User: The target is a ribonuclease H-like protein from Amniota.

Target sequence: MYCSDAPKETLVTPPEKSPIQEGKYPIPEDAWYTDGSSKGNPSKWRAIAYHPSTETIWFDERDGQSSQWAELRAVWMVITKEPGDGILNICTDSWAMYQGLTLWIAQWATQEWTIHARPIWGKDMWLDIWNTVKHRTVCLYHVSGHQPLQSPGNDEADTLA

Starting nanobody, numbered sequentially along the chain: QVQLQESGGGLVQAGGSLRLSCTASGRTDSIFAMGWFRQAPGKDREFVAAINLVFGFTDNAGSVKGRFTISRDNAKNTVYLQMNSLKPEDTAVYYCAAIVLKEEIILKGYDYWGQGTQVTVSS

This is the structural model for those sequences.
């Protein structure tokens, strides 16, 4: 299912599949880009969310976390901090986050956020995301990583923003 | 605090090529983007190219599209400006600049600047 122009209505029961939609290319200019990365001194993980068209950056960093935390935290910041009620377009370079958001989140909701009676990793953030996306249309894009020329179709002089 | 050091400038004949380098030191883990600006004598400083070090976006001024390429190699603290098909109009002092992550919002402008490196293109 591809992202539609219509805002998503409130969901009554957990759907069989995720309410987060796969984005349709080209990526809109009003999309958020998310990154989770380690910073070396001390070993810190940073979550970064960047909206090029408004030049807005949010970031969070913590000691003793993981790349998985940083990637999830970056998406969580967009979904929970973006104040509008329109379509929210989000790009991630993580297949794990893409699959978690577009596939697994719905199944976790039906299992009350547990696997074998233990909470899933990152439950509080996944729950916040779920409660938001029940009421808001989110379109998710999987994008290539940090190097624009690693697999160069045409290298454009402009940024993707 | 971030320090930026340019290198690679010099004299070149029209049609030739140069590669500028900019190496960052200090609190480089805070750098979000790096770019190149240039200033010819008696002219205002103008944007040339920029690269976002987090997301990989690049941007080039129209006057250099197709001729100049900004990149980074395996060292995260260094960016390059490959300048091909150089013209006398490209003669200028080239400055490296950096935007760093700050509390909340990038408003505008570059936070740190290098000393500049001279590029002279002879006819």
């Amino acid at each position: 299912m591809y992202c539609s122009d219509a805002p998503k209505e409130t969901l009554v029961t957990p759907p069989e599949k995720s309410p987060i939609q796969e984005g349709k290319y080209p990526i809109p200019e009003d999309a958020w880009y998310t990154d989770g990365s380690s910073k070396g001194n001390p070993s810190k993980w940073r979550a970064i969310a960047y909206h090029p068209s408004t030049e807005t950056i949010w970031f969070d960093e913590r000691d003793g976390q993981s790349s998985q935390w940083a990637e999830l935290r970056a998406v969580w910041m967009v979904i929970t901090k973006e104040p509008g009620d329109g379509i929210l377009n989000i790009c991630t370079d993580s297949w794990a986050m893409y699959q978690g958001l577009t596939l697994w989140i719905a199944q976790w909701a039906t299992q009350e956020w547990t696997i074998h009676a233990r909470p899933i990793w990152g439950k509080d953030m996944w729950l916040d995301i779920w409660n938001t996306v029940k009421h808001r249309t989110v379109c998710l894009y999987h994008v290539s990583g940090h190097q624009p020329l690693q697999s160069p179709g045409n290298d454009e002089a402009d940024t993707l923003a | 605090q971030v320090q930026l050091q340019e290198s690679g400038g010099g004299l070149v004949q029209a049609g030739g090529s140069l590669r500028l380098s900019c190496t960052a030191s200090g609190r480089t883990d805070s750098i979000f983007a790096m770019g190149w600006f240039r200033q010819a004598p008696g002219k205002d400083r103008e944007f040339v190219a920029a690269i976002n070090l987090v997301f990989g976006f690049t941007d080039n001024a129209g006057s250099v599209k197709g001729r100049f390429t900004i990149s980074r190699d395996n060292a995260k603290n260094t960016v390059y400006l490959q300048m091909n098909s150089l013209k006398p109009e490209d003669t200028a002092v080239y400055y490296c600049a950096a935007i760093v992550l700050k509390e909340e919002i990038i408003l505008k402008g570059y936070d740190y600047w290098g000393q500049g490196t001279q590029v002279t293109v002879s006819s």

Model: Every structure and every effect on binding described here comes from computation, not from an experiment.

User: What happens with isoleucine in place of the binder's Lys102?

Model: The modelled interaction gets weaker. Lys102, in CDR3, only grazes the target's Phe59, and the mutant cannot be placed reliably, so the contacts leave the loss unexplained.

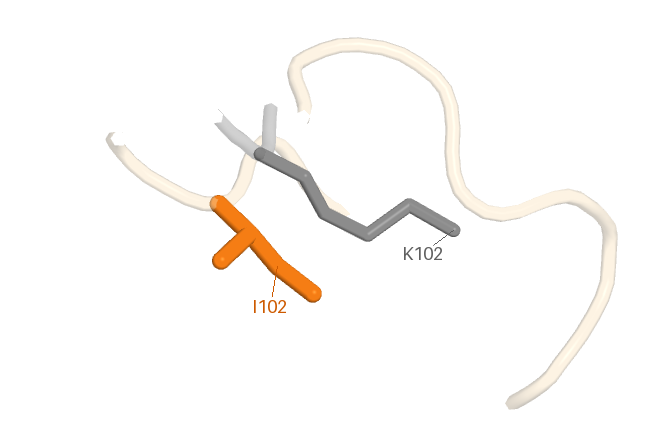
Isoleucine (orange) in place of Lys102 (gray), overlaid on the parent's pose, with no target residue (otherwise blue) near enough to draw. Only one of the repeated predictions is pictured each time, with dashes for its possible hydrogen bonds; only those that persist from model to model count as bonds in the text.

User: And leucine in place of Phe55, in CDR2?

Model: The calculation strongly disfavors it. Phe55 rests against the target's Tyr33, Thr34, Asp35, Ile48 and Tyr50, whereas the mutant has no dependable pose. Leucine is also hydrophobic, but probably cannot cover this patch as a broad aromatic ring does.

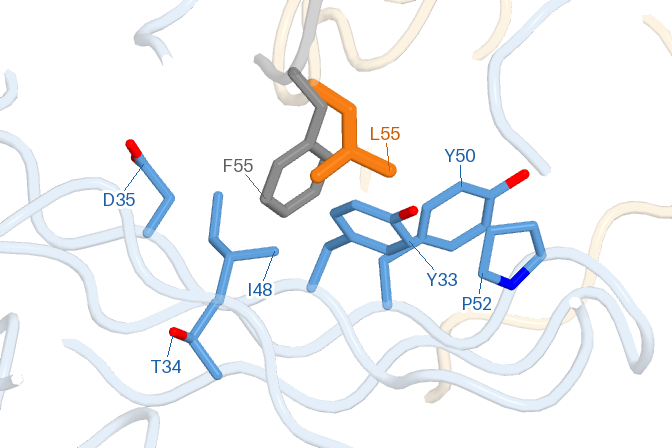
Leucine in place of Phe55, overlaid on the parent's pose, near target Tyr33, Asp35, Ile48 and Tyr50.

User: What about glycine in place of Glu104, in CDR3?

Model: This edit is favored by the calculation, and the mutant becomes the parent sequence. Glutamate only brushes the target's Ile57, and glycine its Phe59. The binder's Val54 loses a backbone hydrogen bond to target His146, and Leu101 leaves target Arg46. These contacts do not explain the gain; a more flexible loop may help.

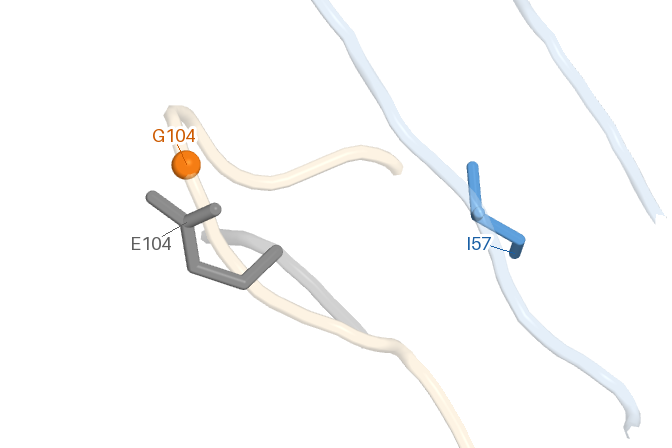
Glycine in place of Glu104, beside target Ile57.

User: How does histidine in place of Phe32, in CDR1, fare?

Model: The modelled interaction gets much weaker. Phe32 lies against the target's Tyr50 and Ile57, and with histidine no reliable pose emerges. A smaller, more polar ring presumably suits that hydrophobic surface poorly.

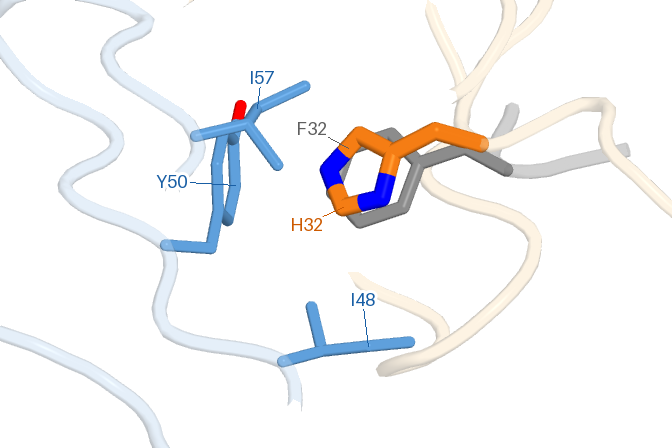
Histidine in place of Phe32, with target Ile48, Tyr50 and Ile57.

User: And threonine in place of Asn52, in CDR2?

Model: The modelled interaction is about the same, so the parent sequence stays. Threonine packs against the target's Tyr50, which asparagine hardly reaches. As the pose shifts, the binder's Ala50 and Leu101 meet target Leu160 and Arg46 respectively, while Asp29 leaves target Lys39.

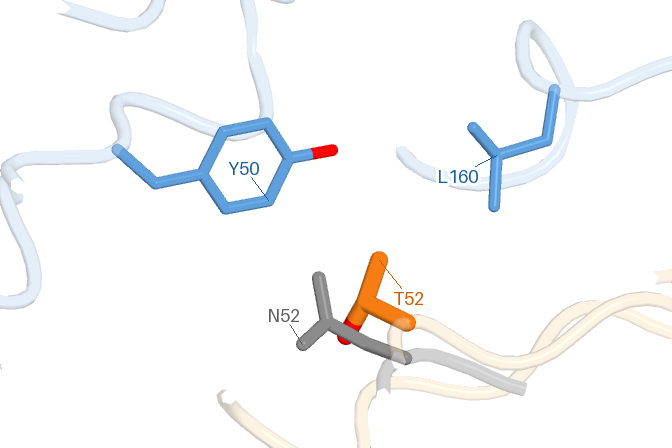
Threonine in place of Asn52, with target Tyr50 and Leu160.

User: What does histidine in place of Phe57, in CDR2, do?

Model: The calculation shows no real preference, and phenylalanine stays. It contacts the target's Tyr33, Tyr50 and Leu149, while histidine keeps only Tyr33. The pose moves and the binder's Asp29 loses its salt bridge to target Arg46, so the tolerance is not obvious from the contacts.

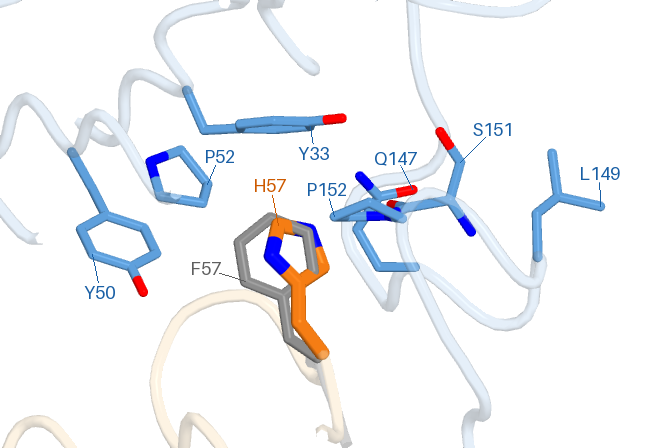
Histidine in place of Phe57, with target Tyr33, Tyr50 and Leu149.

User: What about valine in place of the binder's Gly104?

Model: It is disfavored by the calculation. Valine trades a faint contact with the target's Phe59 for faint ones with its Thr56 and Ile57. The binder's Leu107 gains target Glu55, while Asp29 loses target Lys39. A branched side chain may restrict the loop.

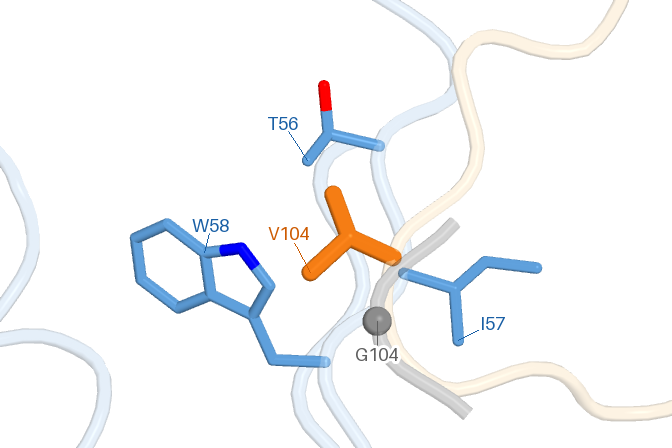
Valine in place of Gly104, with the parent overlaid on the mutant's pose, near target Thr56, Ile57 and Trp58.

User: And leucine in place of the binder's Lys102?

Model: The modelled interaction weakens sharply. As with isoleucine, no trustworthy pose is found. Lysine's glancing contact with the target's Phe59 cannot account for this; perhaps the loop needs a charged or polar residue here.

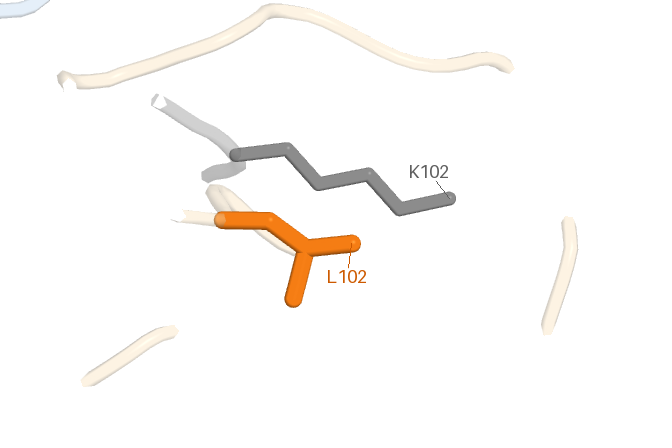
Leucine in place of Lys102, overlaid on the parent's pose, with no target residue near enough to draw.

User: How about arginine in place of Glu103, in CDR3?

Model: The modelled interaction gets stronger, making this the parent sequence. Glutamate merely skims the target's Phe59; arginine packs against its Phe59 and Glu61 and forms a salt bridge with its Asp60. Matching these acidic neighbors plausibly outweighs repulsion from nearby target Arg62. In the shifted pose, the binder's Lys108 meets target Glu55, and Asp29 leaves target Lys39.

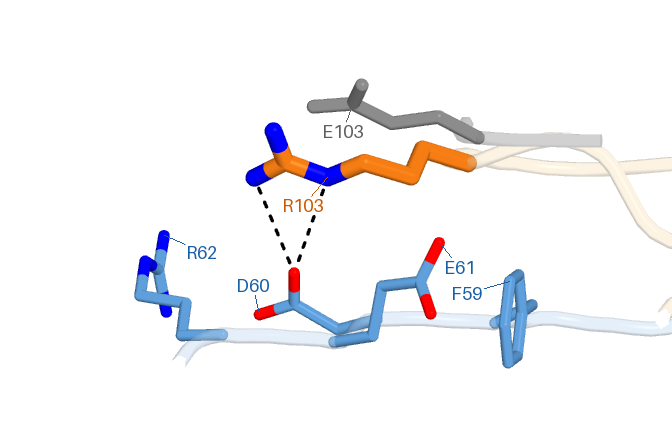
Arginine in place of Glu103, with target Phe59, Asp60, Glu61 and Arg62.

User: What happens with tryptophan in place of the binder's Gly104?

Model: The calculation disfavors it. In the parent sequence, Gly104 now hydrogen-bonds to the target's Phe59, backbone to backbone. Tryptophan loses that bond and only grazes target Ile57. The pose shifts, the binder's Ile106 loses its backbone bond and packing with target Ile57, and Arg103 leaves target Glu61. Bulk here probably pushes CDR3 off the target strand.

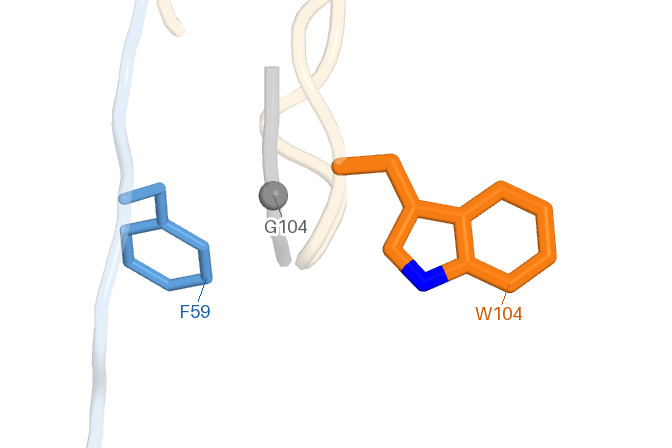
Tryptophan in place of Gly104, beside target Phe59.

User: And asparagine in place of the binder's Phe55?

Model: The modelled interaction becomes far weaker. The mutant cannot be positioned with confidence, and a small polar amide is unlikely to replace the ring's packing around the target's Tyr33, Ile48 and Tyr50.

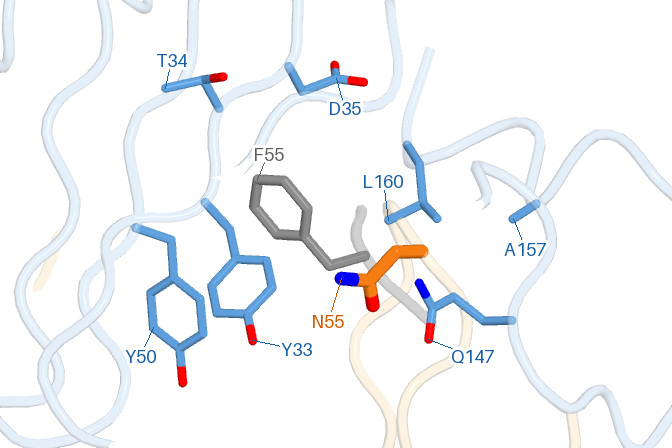
Asparagine in place of Phe55, overlaid on the parent's pose, near target Tyr33, Thr34, Asp35 and Tyr50.

User: What about asparagine in place of Leu101, in CDR3?

Model: This mutant is heavily disfavored by the calculation. Both side chains contact the target's Phe59, but the pose changes: the binder's Arg103 loses its packing with target Phe59 and Glu61, and Gly104 loses its backbone bond. Leucine may be a hydrophobic anchor that positions the loop.

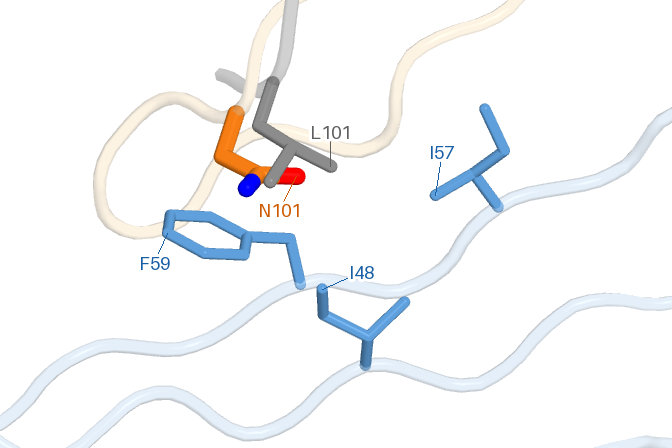
Asparagine in place of Leu101, with target Ile48, Ile57 and Phe59.

User: And glutamate in place of that same Leu101?

Model: The modelled interaction again gets much weaker, this time without a reliable pose. Setting a charge against the target's Phe59 is probably costly, consistent with a need for nonpolar packing here.

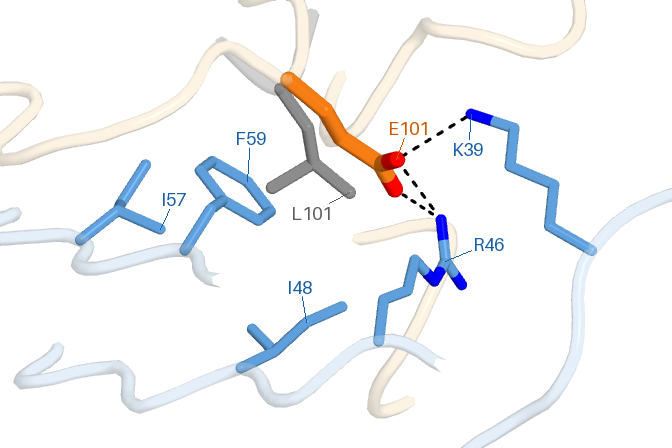
Glutamate in place of Leu101, with target Arg46, Ile48, Ile57 and Phe59.

User: How does leucine in place of the binder's Phe32 fare?

Model: The calculation disfavors it by a wide margin. Leucine keeps the target's Ile57 but loses its Tyr50. With the pose displaced, the binder's Arg103 leaves target Phe59 and Glu61, and Ile105 leaves target Trp58. Hydrophobicity alone seems insufficient without the ring's reach.

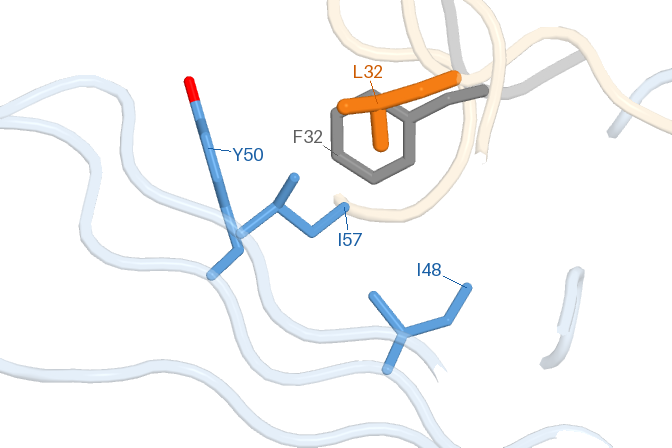
Leucine in place of Phe32, with target Ile48, Tyr50 and Ile57.

User: What does valine in place of Leu107, in CDR3, do?

Model: It strengthens the modelled interaction and joins the parent sequence. Leucine packs against the target's Thr56, while valine lightly touches its Thr54, Glu55 and Thr56. The binder's Ser30 gains a hydrogen bond to target Arg46. The shorter side chain may let other residues settle, though its own contacts do not explain the gain.

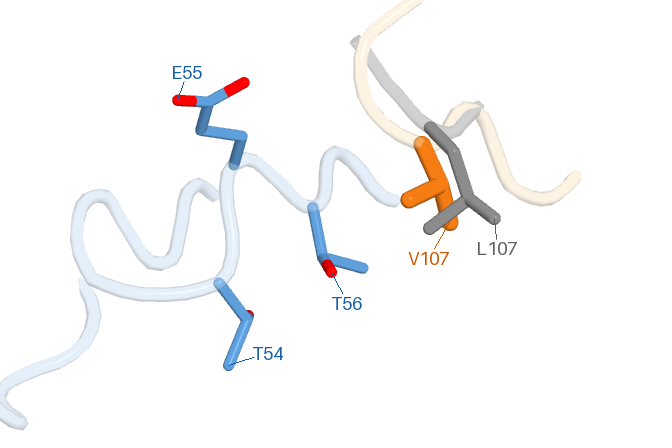
Valine in place of Leu107, with target Thr54, Glu55 and Thr56.

User: And glutamine in place of the binder's Phe32?

Model: The modelled interaction weakens greatly. Phe32 now contacts the target's Ile48, Tyr50 and Ile57; glutamine retains only Ile57. The pose shifts, bringing the binder's Asn52 onto target Tyr50 and Phe57 onto target Pro52, but also its Asp59 near the like-charged target Glu55. Losing the phenyl ring is the likeliest cause.

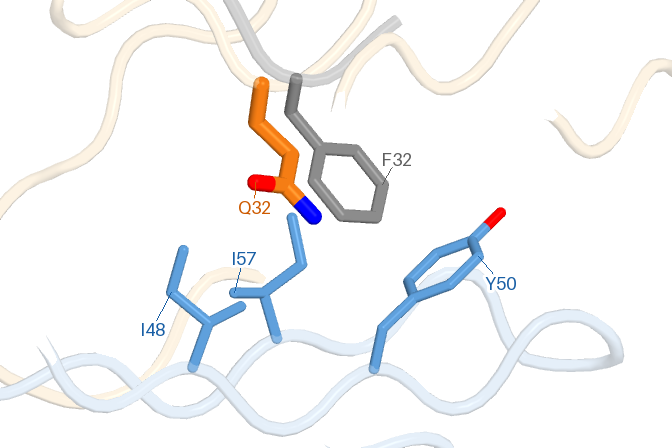
Glutamine in place of Phe32, with target Ile48, Tyr50 and Ile57.

User: What about aspartate in place of Gly56, in CDR2?

Model: The modelled interaction is essentially unchanged, and the edit is not kept. Glycine has no consistent target contact and aspartate just brushes the target's Pro148, suggesting a peripheral position.

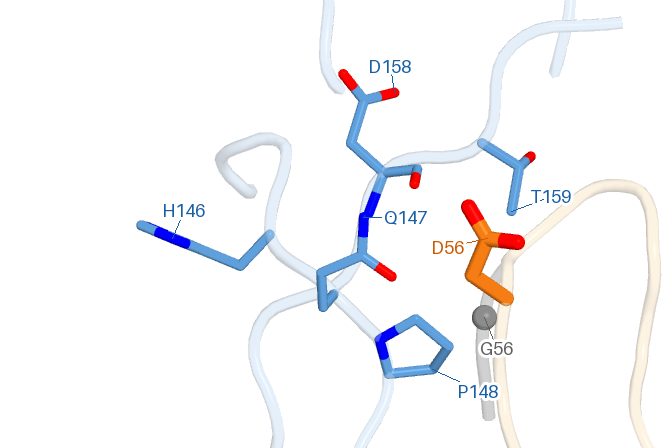
Aspartate in place of Gly56, with target His146, Gln147 and Pro148.

User: And glutamate in place of the binder's Gly104?

Model: Restoring the original residue is strongly disfavored by the calculation. Glutamate packs against the target's Trp58 and forms a salt bridge with its Lys81, but loses the backbone bond to its Phe59. The pose shifts, and the binder's Ile105 and Val107 form backbone bonds with target Ile57 and Glu55, suggesting that CDR3 slips by one residue. Meanwhile, the binder's Ser30, Phe32 and Ile105 lose target Arg46, Ile48 and Trp58 respectively. The new contacts apparently cannot compensate.

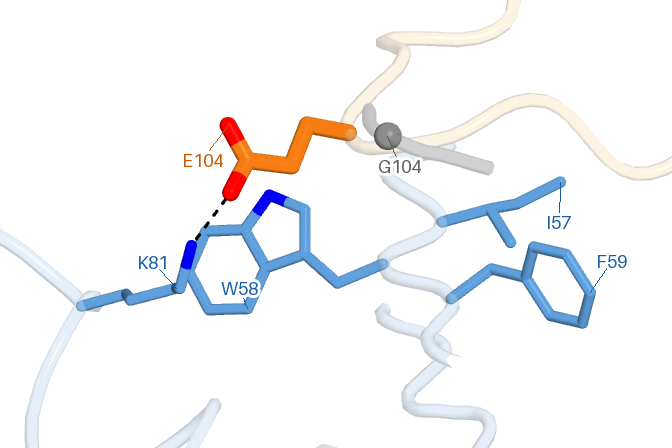
Glutamate in place of Gly104, with target Ile57, Trp58, Phe59 and Lys81.

User: Which design comes out best overall?

Model: The nanobody carrying Arg103, Gly104 and Val107. Its modelled interaction is far stronger than the starting design's, and its interface is predicted with confidence.

Final sequence: QVQLQESGGGLVQAGGSLRLSCTASGRTDSIFAMGWFRQAPGKDREFVAAINLVFGFTDNAGSVKGRFTISRDNAKNTVYLQMNSLKPEDTAVYYCAAIVLKRGIIVKGYDYWGQGTQVTVSS

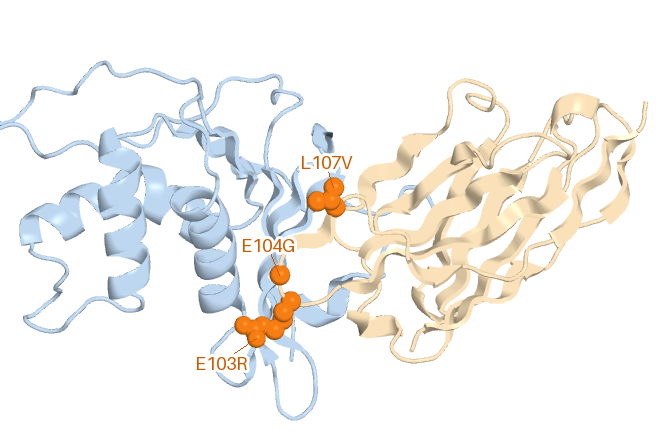
The final complex, with the target pale blue, the binder pale orange and the changed side chains as orange spheres.

User: What does this target want from a binder?

Model: The predictions favor hydrophobic cover for the target's strands. On the binder, that means phenylalanine at 32 against target Ile48, Tyr50 and Ile57, phenylalanine at 55 over the patch around target Tyr33, and leucine at 101 against target Ile48 and Phe59.

They also favor a CDR3 running alongside the target's backbone, with Gly104, Ile106 and Lys108 hydrogen-bonded to target Phe59, Ile57 and Glu55 respectively. That loop does best with arginine at 103 facing target Asp60, glycine at 104, valine rather than leucine at 107, and lysine retained at 102.

Binder positions 52, 56 and 57 each tolerate the one edit tried. The calculation argues against smaller or more polar replacements for Phe32 and Phe55, polar residues at 101, aliphatic ones at 102, and added side chains at 104, even one that gains a salt bridge.